# Tuning a nanobody against a Sulfobacillus diguanylate phosphodiesterase

The target is a diguanylate phosphodiesterase from Sulfobacillus, or possibly one domain of it. The site is a helical surface that mixes hydrophobic side chains with acidic ones.

Target sequence: MGFCWAGVFEGGDCVFLVTSRLAFWQQPIVDLATGHVISVEWLARARGDDSAVRLWQAATQLGLIARYEYAILQHLVRVRRVQHDPRIWHINLHPQGVVRSIGHYPDVWGRFTRDLSPVVWELLEVDHWRSEDIAALTRVGGDLALDDWGDGPGTSTRLTQWPIRRLKLDWPLIQRAMHEVRAGAWVQAVQAYAAAQGIMVIAEGLETVDHVEVAKELGIRYGQGWACGVPALVR

Starting nanobody: EVQLVESGGGVVQPGGSLRLSCVASRIIDKLRLIAWYRQTPGNQRDWLATITRKGSPFYADSVKGRFTVSRDNAKNTVYLQMNSLRPEDTALYYCRDVAKNYWGQGTLVTVSS

Predicted complex (target, then binder):
């Protein structure tokens, strides 16, 4: 008999059956010099859909973001218990998802984080993050990562104000850094800051061996993308 | 202090070809991620092509098919082969070490009849 978080948000309905409509994939994050897998990112999609965008669009339209996210987290706890996987898991969090409830249920969220550890929470850049939710998330544990971190000076505020431990740089920014002088200087400055703070920098969207070579030549140690390992379906 | 040195510029007729070279000023400085740019008076430098240490090339759409970047690591030299030159290709051409942001002095290419 399990506790159902979705019932707390929606009047008691259990979201257990929601996971029967989801497919789960793992994508490796590797050391670019050795190819060794250092962590994996979990990707959740609606069954028969190859896009996380459709999953979150549907949840947004139905007002079910927290319910879907809770179901995903419960499923991943079950998977970790069965697999005994010692690797660090990256799990995406939506700013309007279950993080909004941490203040009311810090002990339950703390158990999720413990059961999923070692875990990195990837903060989705799809909407505004409330500072109180970041603070609450930090108190319950797990490392924080900025995902889809964009270019430009406005995005540096989050990197310097939150206890970020991993920073993901997307291929379009890396590609611009290869030929735009200002983008290159910005990426170099961000890497220097990250090194000084012990923040791991990860290049993502690396689809070809040539992309991997560019990332390495720009001094990025870790990477993710089809050239580093394609997503693999996990039941 | 590492400096890059471009060479191979000159005057050429429309439809002609030139090969530019980029070397380090000191032989011990190995070329890594190298990019080519060009600049006309009063304008910003335009990116043309980049080549990785292992020889993987990237091109701007404006020169794809006409320009080829290549390298000879034994000679520690990067090349830009420019074919089917047009008057619009008249510019000062630079190579750059992308990671360290080192530039050369430029080499002038003039395409005129």
């Amino acid at each position: 008999m399990g506790f159902c978080w979705a019932g707390v948000f929606e009047g008691g309905d259990c979201v257990f059956l929601v996971t029967s409509r989801l497919a789960f994939w793992q994508q490796p994050i590797v050391d670019l010099a050795t190819g060794h897998v250092i962590s994996v990112e979990w990707l959740a999609r609606a069954r028969g859909d190859d896009s996380a965008v459709r999953l979150w669009q549907a949840a947004t339209q139905l007002g079910l973001i927290a319910r879907y996210e809770y179901a995903i987290l419960q499923h991943l706890v079950r998977v970790r218990r069965v697999q005994h996987d010692p690797r660090i898991w990256h799990i995406n969090l939506h700013p309007q998802g279950v993080v909004r409830s941490i203040g009311h249920y810090p002990d339950v969220w703390g158990r999720f984080t413990r059961d999923l550890s070692p875990v990195v929470w990837e903060l989705l850049e799809v909407d505004h993050w409330r500072s109180e939710d970041i603070a609450a998330l930090t108190r319950v544990g797990g490392d924080l990562a900025l995902d889809d971190w964009g270019d430009g000076p406005g995005t540096s505020t989050r990197l310097t104000q939150w206890p970020i431990r991993r920073l993901k740089l997307d291929w379009p920014l890396i590609q611009r850094a290869m030929h735009e002088v200002r983008a290159g200087a910005w990426v170099q400055a961000v890497q220097a800051y990250a090194a000084a703070q012990g923040i791991m920098v990860i290049a993502e969207g690396l689809e070809t061996v040539d992309h991997v070579e560019v990332a390495k030549e720009l001094g990025i140690r870790y990477g993710q993308g089809w050239a580093c390992g394609v997503p693999a379906l996990v039941r | 202090e590492v400096q890059l040195v471009e060479s191979g510029g000159g005057v050429v007729q429309p439809g002609g070809s030139l090969r530019l070279s980029c070397v380090a000023s000191r032989i011990i400085d190995k070329l890594r991620l190298i990019a080519w740019y060009r600049q006309t008076p009063g304008n910003q430098r335009d990116w043309l092509a980049t080549i990785t240490r292992k020889g993987s090339p990237f091109y701007a759409d404006s020169v794809k098919g006409r320009f080829t970047v290549s390298r000879d690591n034994a000679k520690n030299t990067v090349y830009l082969q420019m074919n089917s030159l047009r008057p619009e290709d008249t510019a000062l051409y630079y190579c750059r070490d992308v990671a360290k942001n080192y530039w050369g002095q430029g080499t002038l290419v003039t395409v005129s009849s």

Residues are numbered sequentially along each chain, without an antibody numbering scheme. All structures and outcomes here are in silico predictions from a model's assessment of the interface, and none is measured.

At the start, the nanobody's CDR1 and CDR2 loops meet the target's Asp210, Glu213, Val214, Glu217 and Leu218. Framework, CDR2 and CDR3 residues cover the target's Met178, His179 and Val181. Each variant is made from the baseline, the best design so far, and compared with it.

## 1. Leucine 33 to asparagine and threonine 50 to aspartate

Together, these replacements in CDR1 and CDR2 are predicted to weaken binding greatly. In the baseline, Leu33 lies against the target's Glu217 and Leu218, and Thr50 against its Met178. Both new side chains are more polar and may suit this surface less well. The variant has no reliable bound structure, and this pair alone cannot show which replacement is responsible. Neither is kept.

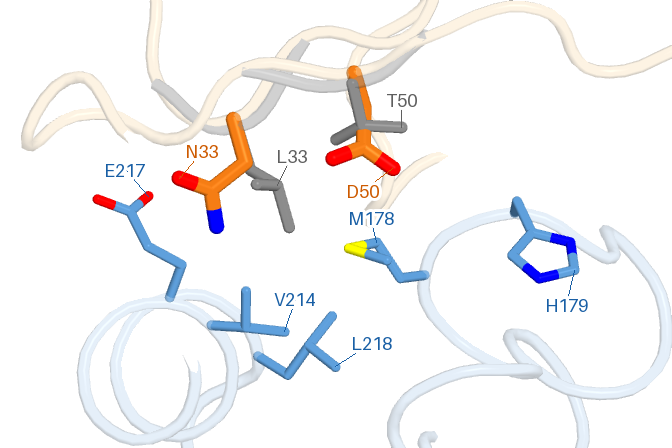
Leucine 33 to asparagine and threonine 50 to aspartate, overlaid on the earlier pose, with old side chains gray, new ones orange and target residues, including Met178, Glu217 and Leu218, blue. In every panel, a dashed line is a polar contact in that particular model; the discussion ignores those that don't recur across predictions.

## 2. Phenylalanine 58 to leucine

This CDR2 variant underperforms badly in silico. The ring of Phe58 spans the target's Met178, Asp210 and Val214, whereas with leucine the model cannot place the nanobody with confidence. Leucine is also hydrophobic, so the ring's size or flat shape probably matters. Phe58 stays.

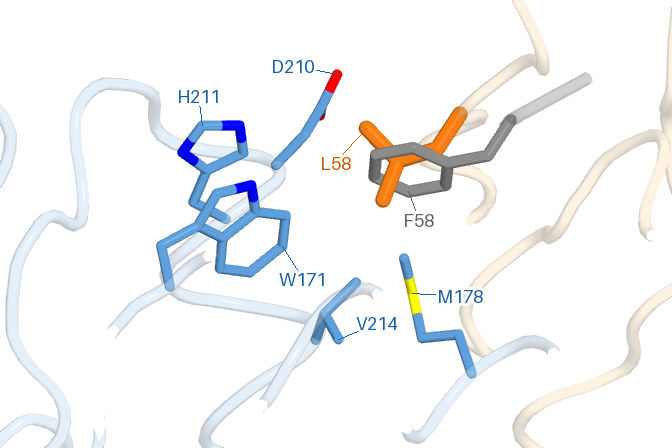
Phenylalanine 58 to leucine, near target Met178, Asp210 and Val214.

## 3. Leucine 33 to asparagine

On its own, this replacement is predicted to be highly deleterious. Leu33 hydrogen bonds through its backbone to the target's Glu217 and rests against both that residue and Leu218. Asparagine is similar in size but polar, and it leaves no dependable pose, which suggests a need for nonpolar packing. It is enough to produce a loss like that of variant 1, though this does not clear Asp50. The baseline stands.

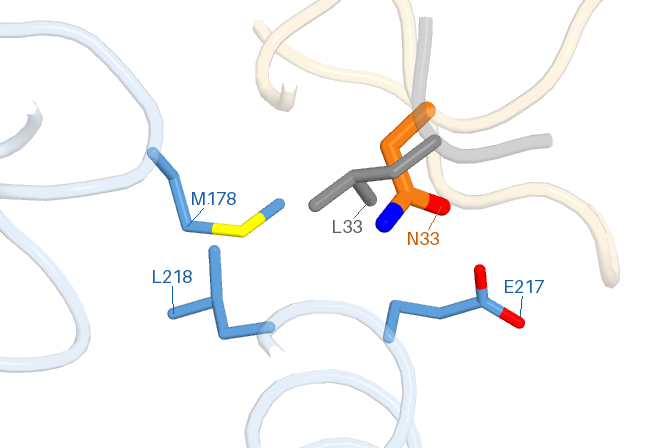
Leucine 33 to asparagine, beside target Met178, Glu217 and Leu218.

## 4. Arginine 96 to lysine

Lysine at this CDR3 position is predicted to weaken binding sharply. Arg96 lies against the target's Val181, and the variant yields no trustworthy complex. Lysine keeps the positive charge, so charge alone seems insufficient, but the modest contact does not explain so large a loss. Arginine is retained.

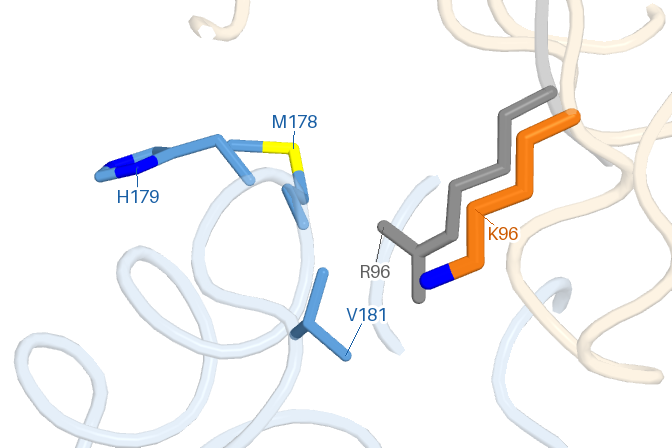
Arginine 96 to lysine, with target Met178, His179 and Val181.

## 5. Arginine 53 to threonine

This CDR2 replacement is predicted to strengthen binding. Arg53 holds the target's Glu217 only through its backbone. Threonine preserves that hydrogen bond and also bonds through its side chain. A short hydroxyl-bearing residue is probably well placed to reach a carboxylate already held beside the main chain. Thr53 enters the baseline.

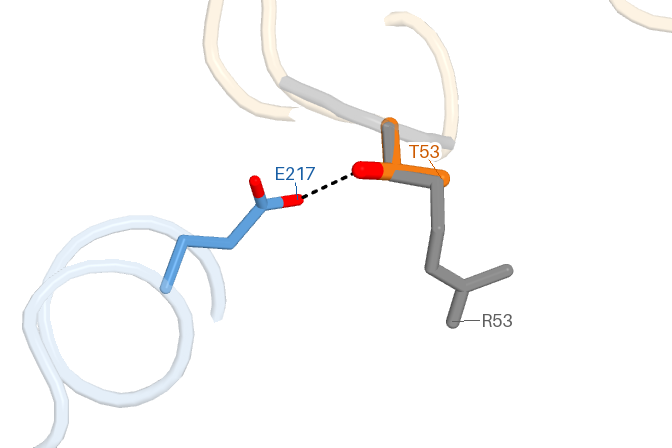
Arginine 53 to threonine, beside target Glu217.

## 6. Phenylalanine 58 to tryptophan

The larger ring is predicted to be neutral. Trp58 still covers the target's Met178, Asp210 and Val214 and extends to Trp171 and His211, while the nanobody's Lys54 gains a backbone hydrogen bond to target Glu213. There appears to be room for a bigger aromatic group, but the added contacts bring no clear advantage, so Phe58 remains.

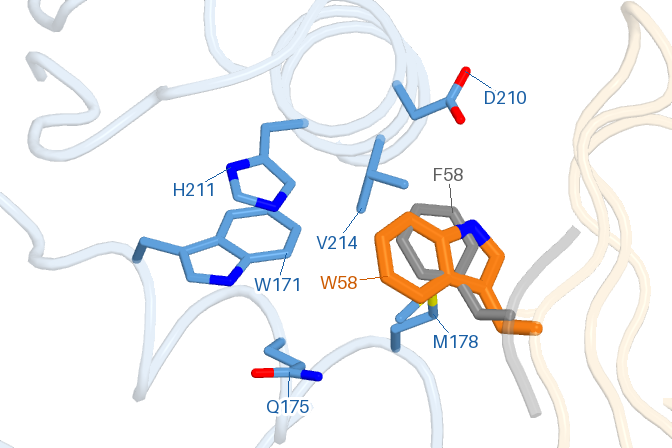
Phenylalanine 58 to tryptophan, among target Trp171, Met178, Asp210, His211 and Val214.

## 7. Threonine 53 to phenylalanine and serine 56 to aspartate

This pair of CDR2 replacements is inferior by the score. Phe53 keeps the backbone bond to the target's Glu217 but has no hydroxyl to offer it. Asp56 still touches the target's Asp210, but trades serine's hydrogen bond for a close approach of negative charges. Either change could account for the decline, and both are dropped.

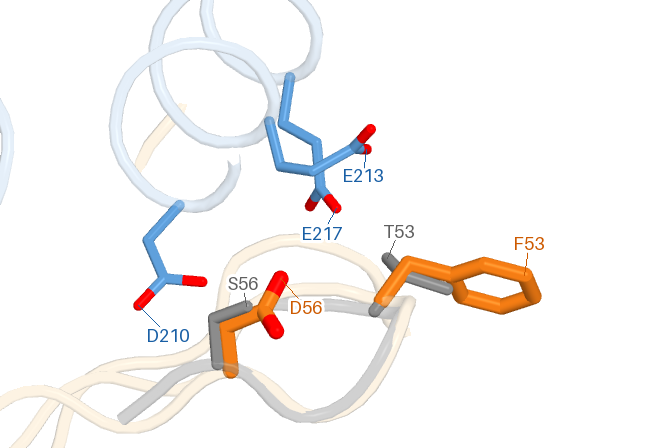
Threonine 53 to phenylalanine and serine 56 to aspartate, with target Asp210, Glu213 and Glu217.

## 8. Asparagine 101 to tyrosine

This CDR3 replacement is predicted to be harmless, with no clear benefit. Asn101 only grazes the target's Val181, whereas tyrosine settles against Val181 and Ala185. A ring suits these small nonpolar residues, yet covering them seems to add little. The baseline keeps Asn101.

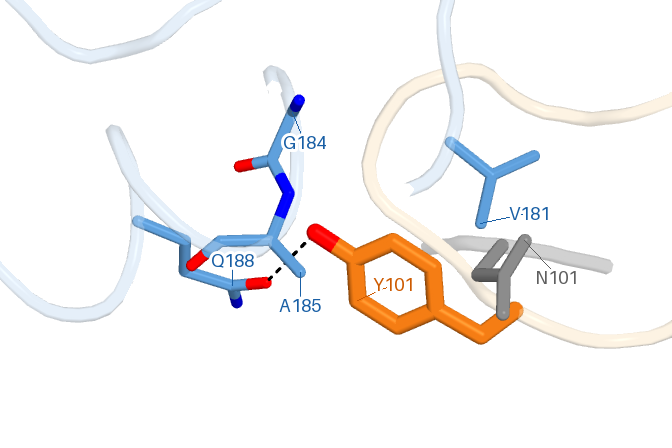
Asparagine 101 to tyrosine, near target Val181 and Ala185.

## 9. Leucine 33 to glutamate

Glutamate here is predicted to be very harmful. The modelled complex becomes too uncertain to read, but in the baseline pose a carboxylate would replace leucine beside the target's Leu218 and negatively charged Glu217. Repulsion may contribute, although uncharged asparagine also fares badly, so lost hydrophobic packing is the likelier common cause. Leu33 stays.

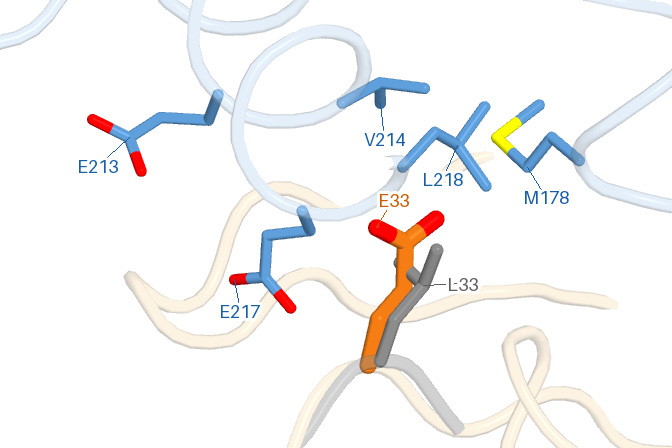
Leucine 33 to glutamate, overlaid on the earlier pose near target Met178, Glu217 and Leu218.

## 10. Threonine 53 to serine

Serine performs about as well as threonine in silico. It bonds to the target's Glu217 through both backbone and side chain, just as threonine does. This supports the idea that the hydroxyl is the useful feature and the methyl group is dispensable. Thr53 is carried forward.

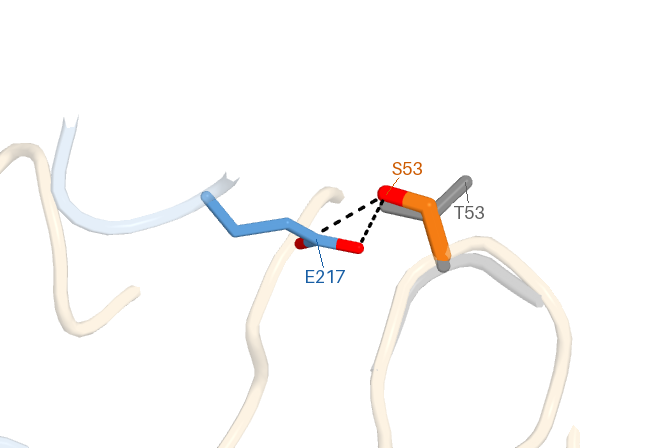
Threonine 53 to serine, beside target Glu217.

## 11. Phenylalanine 58 to isoleucine

Isoleucine is predicted to weaken binding. It touches the target's Trp171 and Met178 but gives up Asp210 and Val214. Elsewhere, the nanobody's Thr52 gains packing with target Val214 and Glu217, and its Ser56 with Glu213. Meanwhile, its Leu33 loses the backbone bond to Glu217 and the contact with Leu218, and its Lys54 stops resting on Glu213. Taken with the leucine and tryptophan variants, this suggests that an aromatic ring at position 58 helps seat the neighbouring loops. Phe58 is kept.

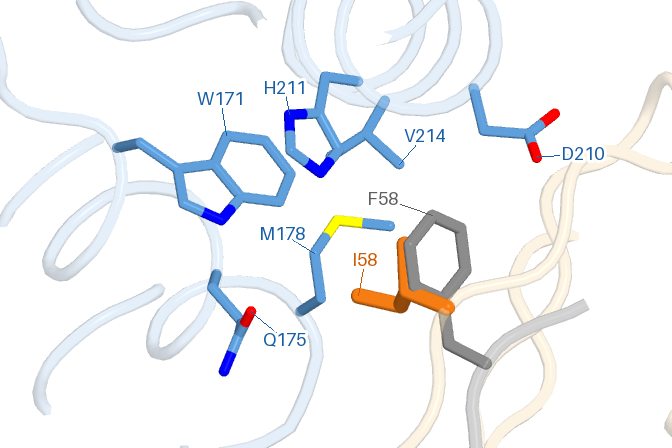
Phenylalanine 58 to isoleucine, among target Trp171, Met178, Asp210 and Val214.

## 12. Threonine 50 to aspartate and arginine 96 to leucine

The double variant underperforms in silico. Asp50 keeps threonine's contact with the target's Met178 and adds packing and a hydrogen bond with His179. Leu96 lies against target Val181, which Arg96 only brushes in the current baseline.

The nanobody's Leu33, Ala35 and Phe58 gain contacts with target Met178, His179 and His211, respectively. However, Leu33 and Lys54 lose the same interactions as in variant 11, which may outweigh those gains. Neither replacement can be blamed separately, and neither is adopted.

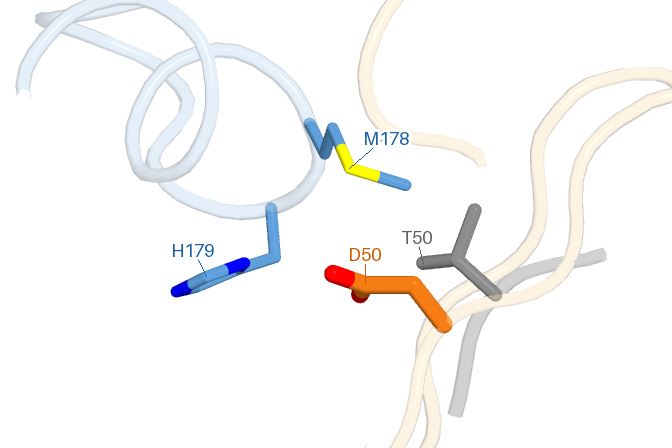
Threonine 50 to aspartate, beside target Met178 and His179.

## 13. Alanine 99 to valine

This CDR3 replacement is predicted to be beneficial. Ala99 scarcely reaches the target's Gln188 and Glu217, whereas Val99 makes a backbone hydrogen bond to Gln188. Valine's side chain cannot form that bond itself, so its branched shape may favor a loop conformation that presents the backbone better. Val99 joins Thr53 in the baseline.

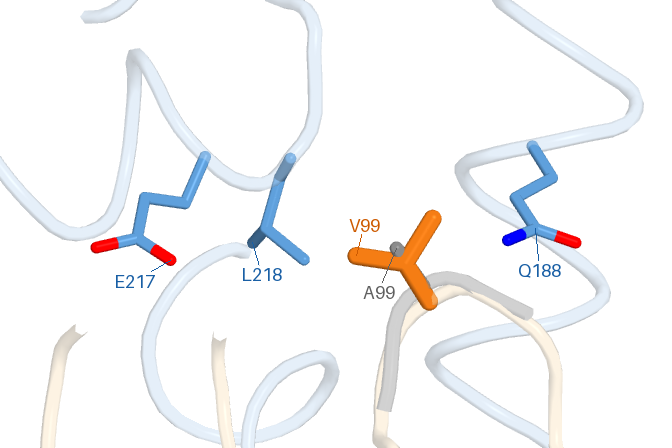
Alanine 99 to valine, with target Gln188, Glu217 and Leu218.

## 14. Lysine 54 to asparagine

Predicted binding is essentially unchanged by this CDR2 replacement. Lys54 lies along the target's Glu213 but also near its positively charged Lys216. Asparagine avoids the like charge and hydrogen bonds to Glu213, perhaps offsetting the packing and charge attraction it gives up. Lys54 remains.

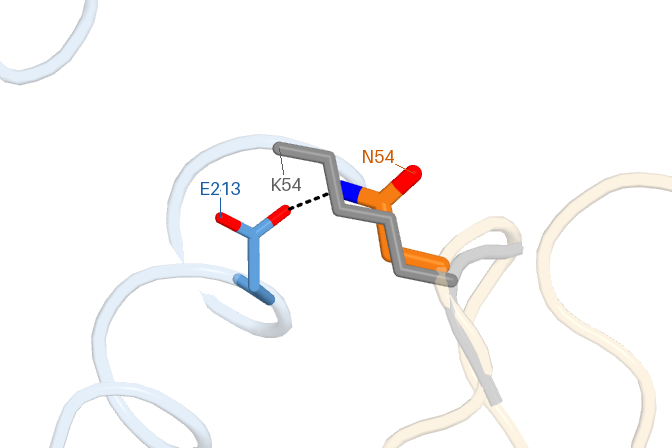
Lysine 54 to asparagine, beside target Glu213.

## 15. Isoleucine 28 to aspartate and serine 56 to glycine

This pair outperforms the baseline in silico. Position 28, in CDR1, has no persistent contact with the target before or after. Ser56 hydrogen bonds to the target's Asp210 and Glu213, while Gly56 only skims Asp210, and the nearby Phe58 gains contact with target His211. Glycine may let CDR2 settle differently, but Asp28 could act indirectly, and the contacts do not decide between them. Both are kept.

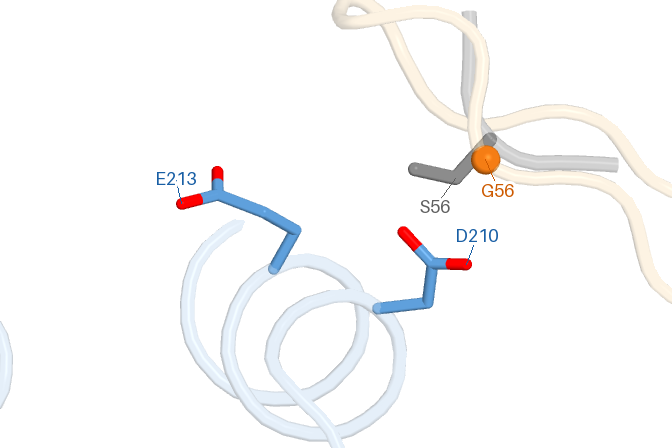
Serine 56 to glycine, near target Asp210 and Glu213.

## The resulting design and what the target wants

The best design is far superior to the start by the score. It carries isoleucine 28 to aspartate, arginine 53 to threonine, serine 56 to glycine and alanine 99 to valine, and its interface is modelled with confidence.

Final nanobody: EVQLVESGGGVVQPGGSLRLSCVASRIDDKLRLIAWYRQTPGNQRDWLATITTKGGPFYADSVKGRFTVSRDNAKNTVYLQMNSLRPEDTALYYCRDVVKNYWGQGTLVTVSS

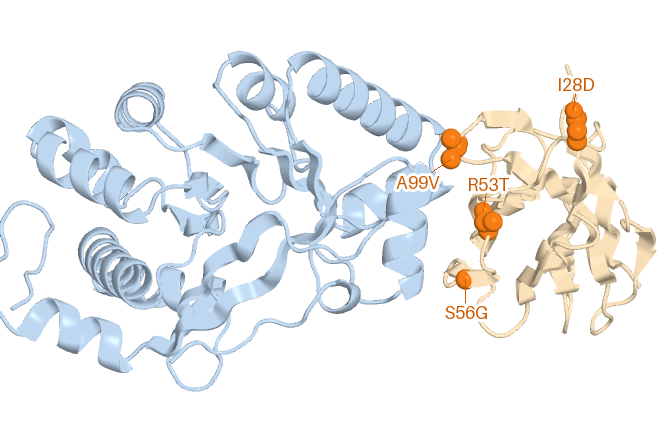
The final complex, with the target pale blue, the nanobody pale orange and side chains that differ from the start as orange spheres.

The predictions favor hydrophobic anchors on the nanobody: leucine at 33, against the target's Glu217 and Leu218, and an aromatic ring at 58, over its Met178 and Val214. They also favor keeping Arg96, for reasons the contacts leave unclear. The framework's Tyr37 and Trp47 meet target His179 in both the starting and final designs, but no variant tests them.

Around these anchors, the predictions favor a small hydroxyl side chain at 53 for the target's Glu217, and valine at 99, where a backbone bond reaches its Gln188. Position 54 accepts lysine or asparagine opposite target Glu213, while Gly56 and Asp28 are supported only as a pair.

They argue against polar or acidic residues at 33, aliphatic ones at 58 and lysine at 96. Phe53 with Asp56, and Asp50 with Leu96, are disfavored as combinations. Extra contact from a larger side chain, as with Trp58 or Tyr101, is not by itself enough to improve predicted binding.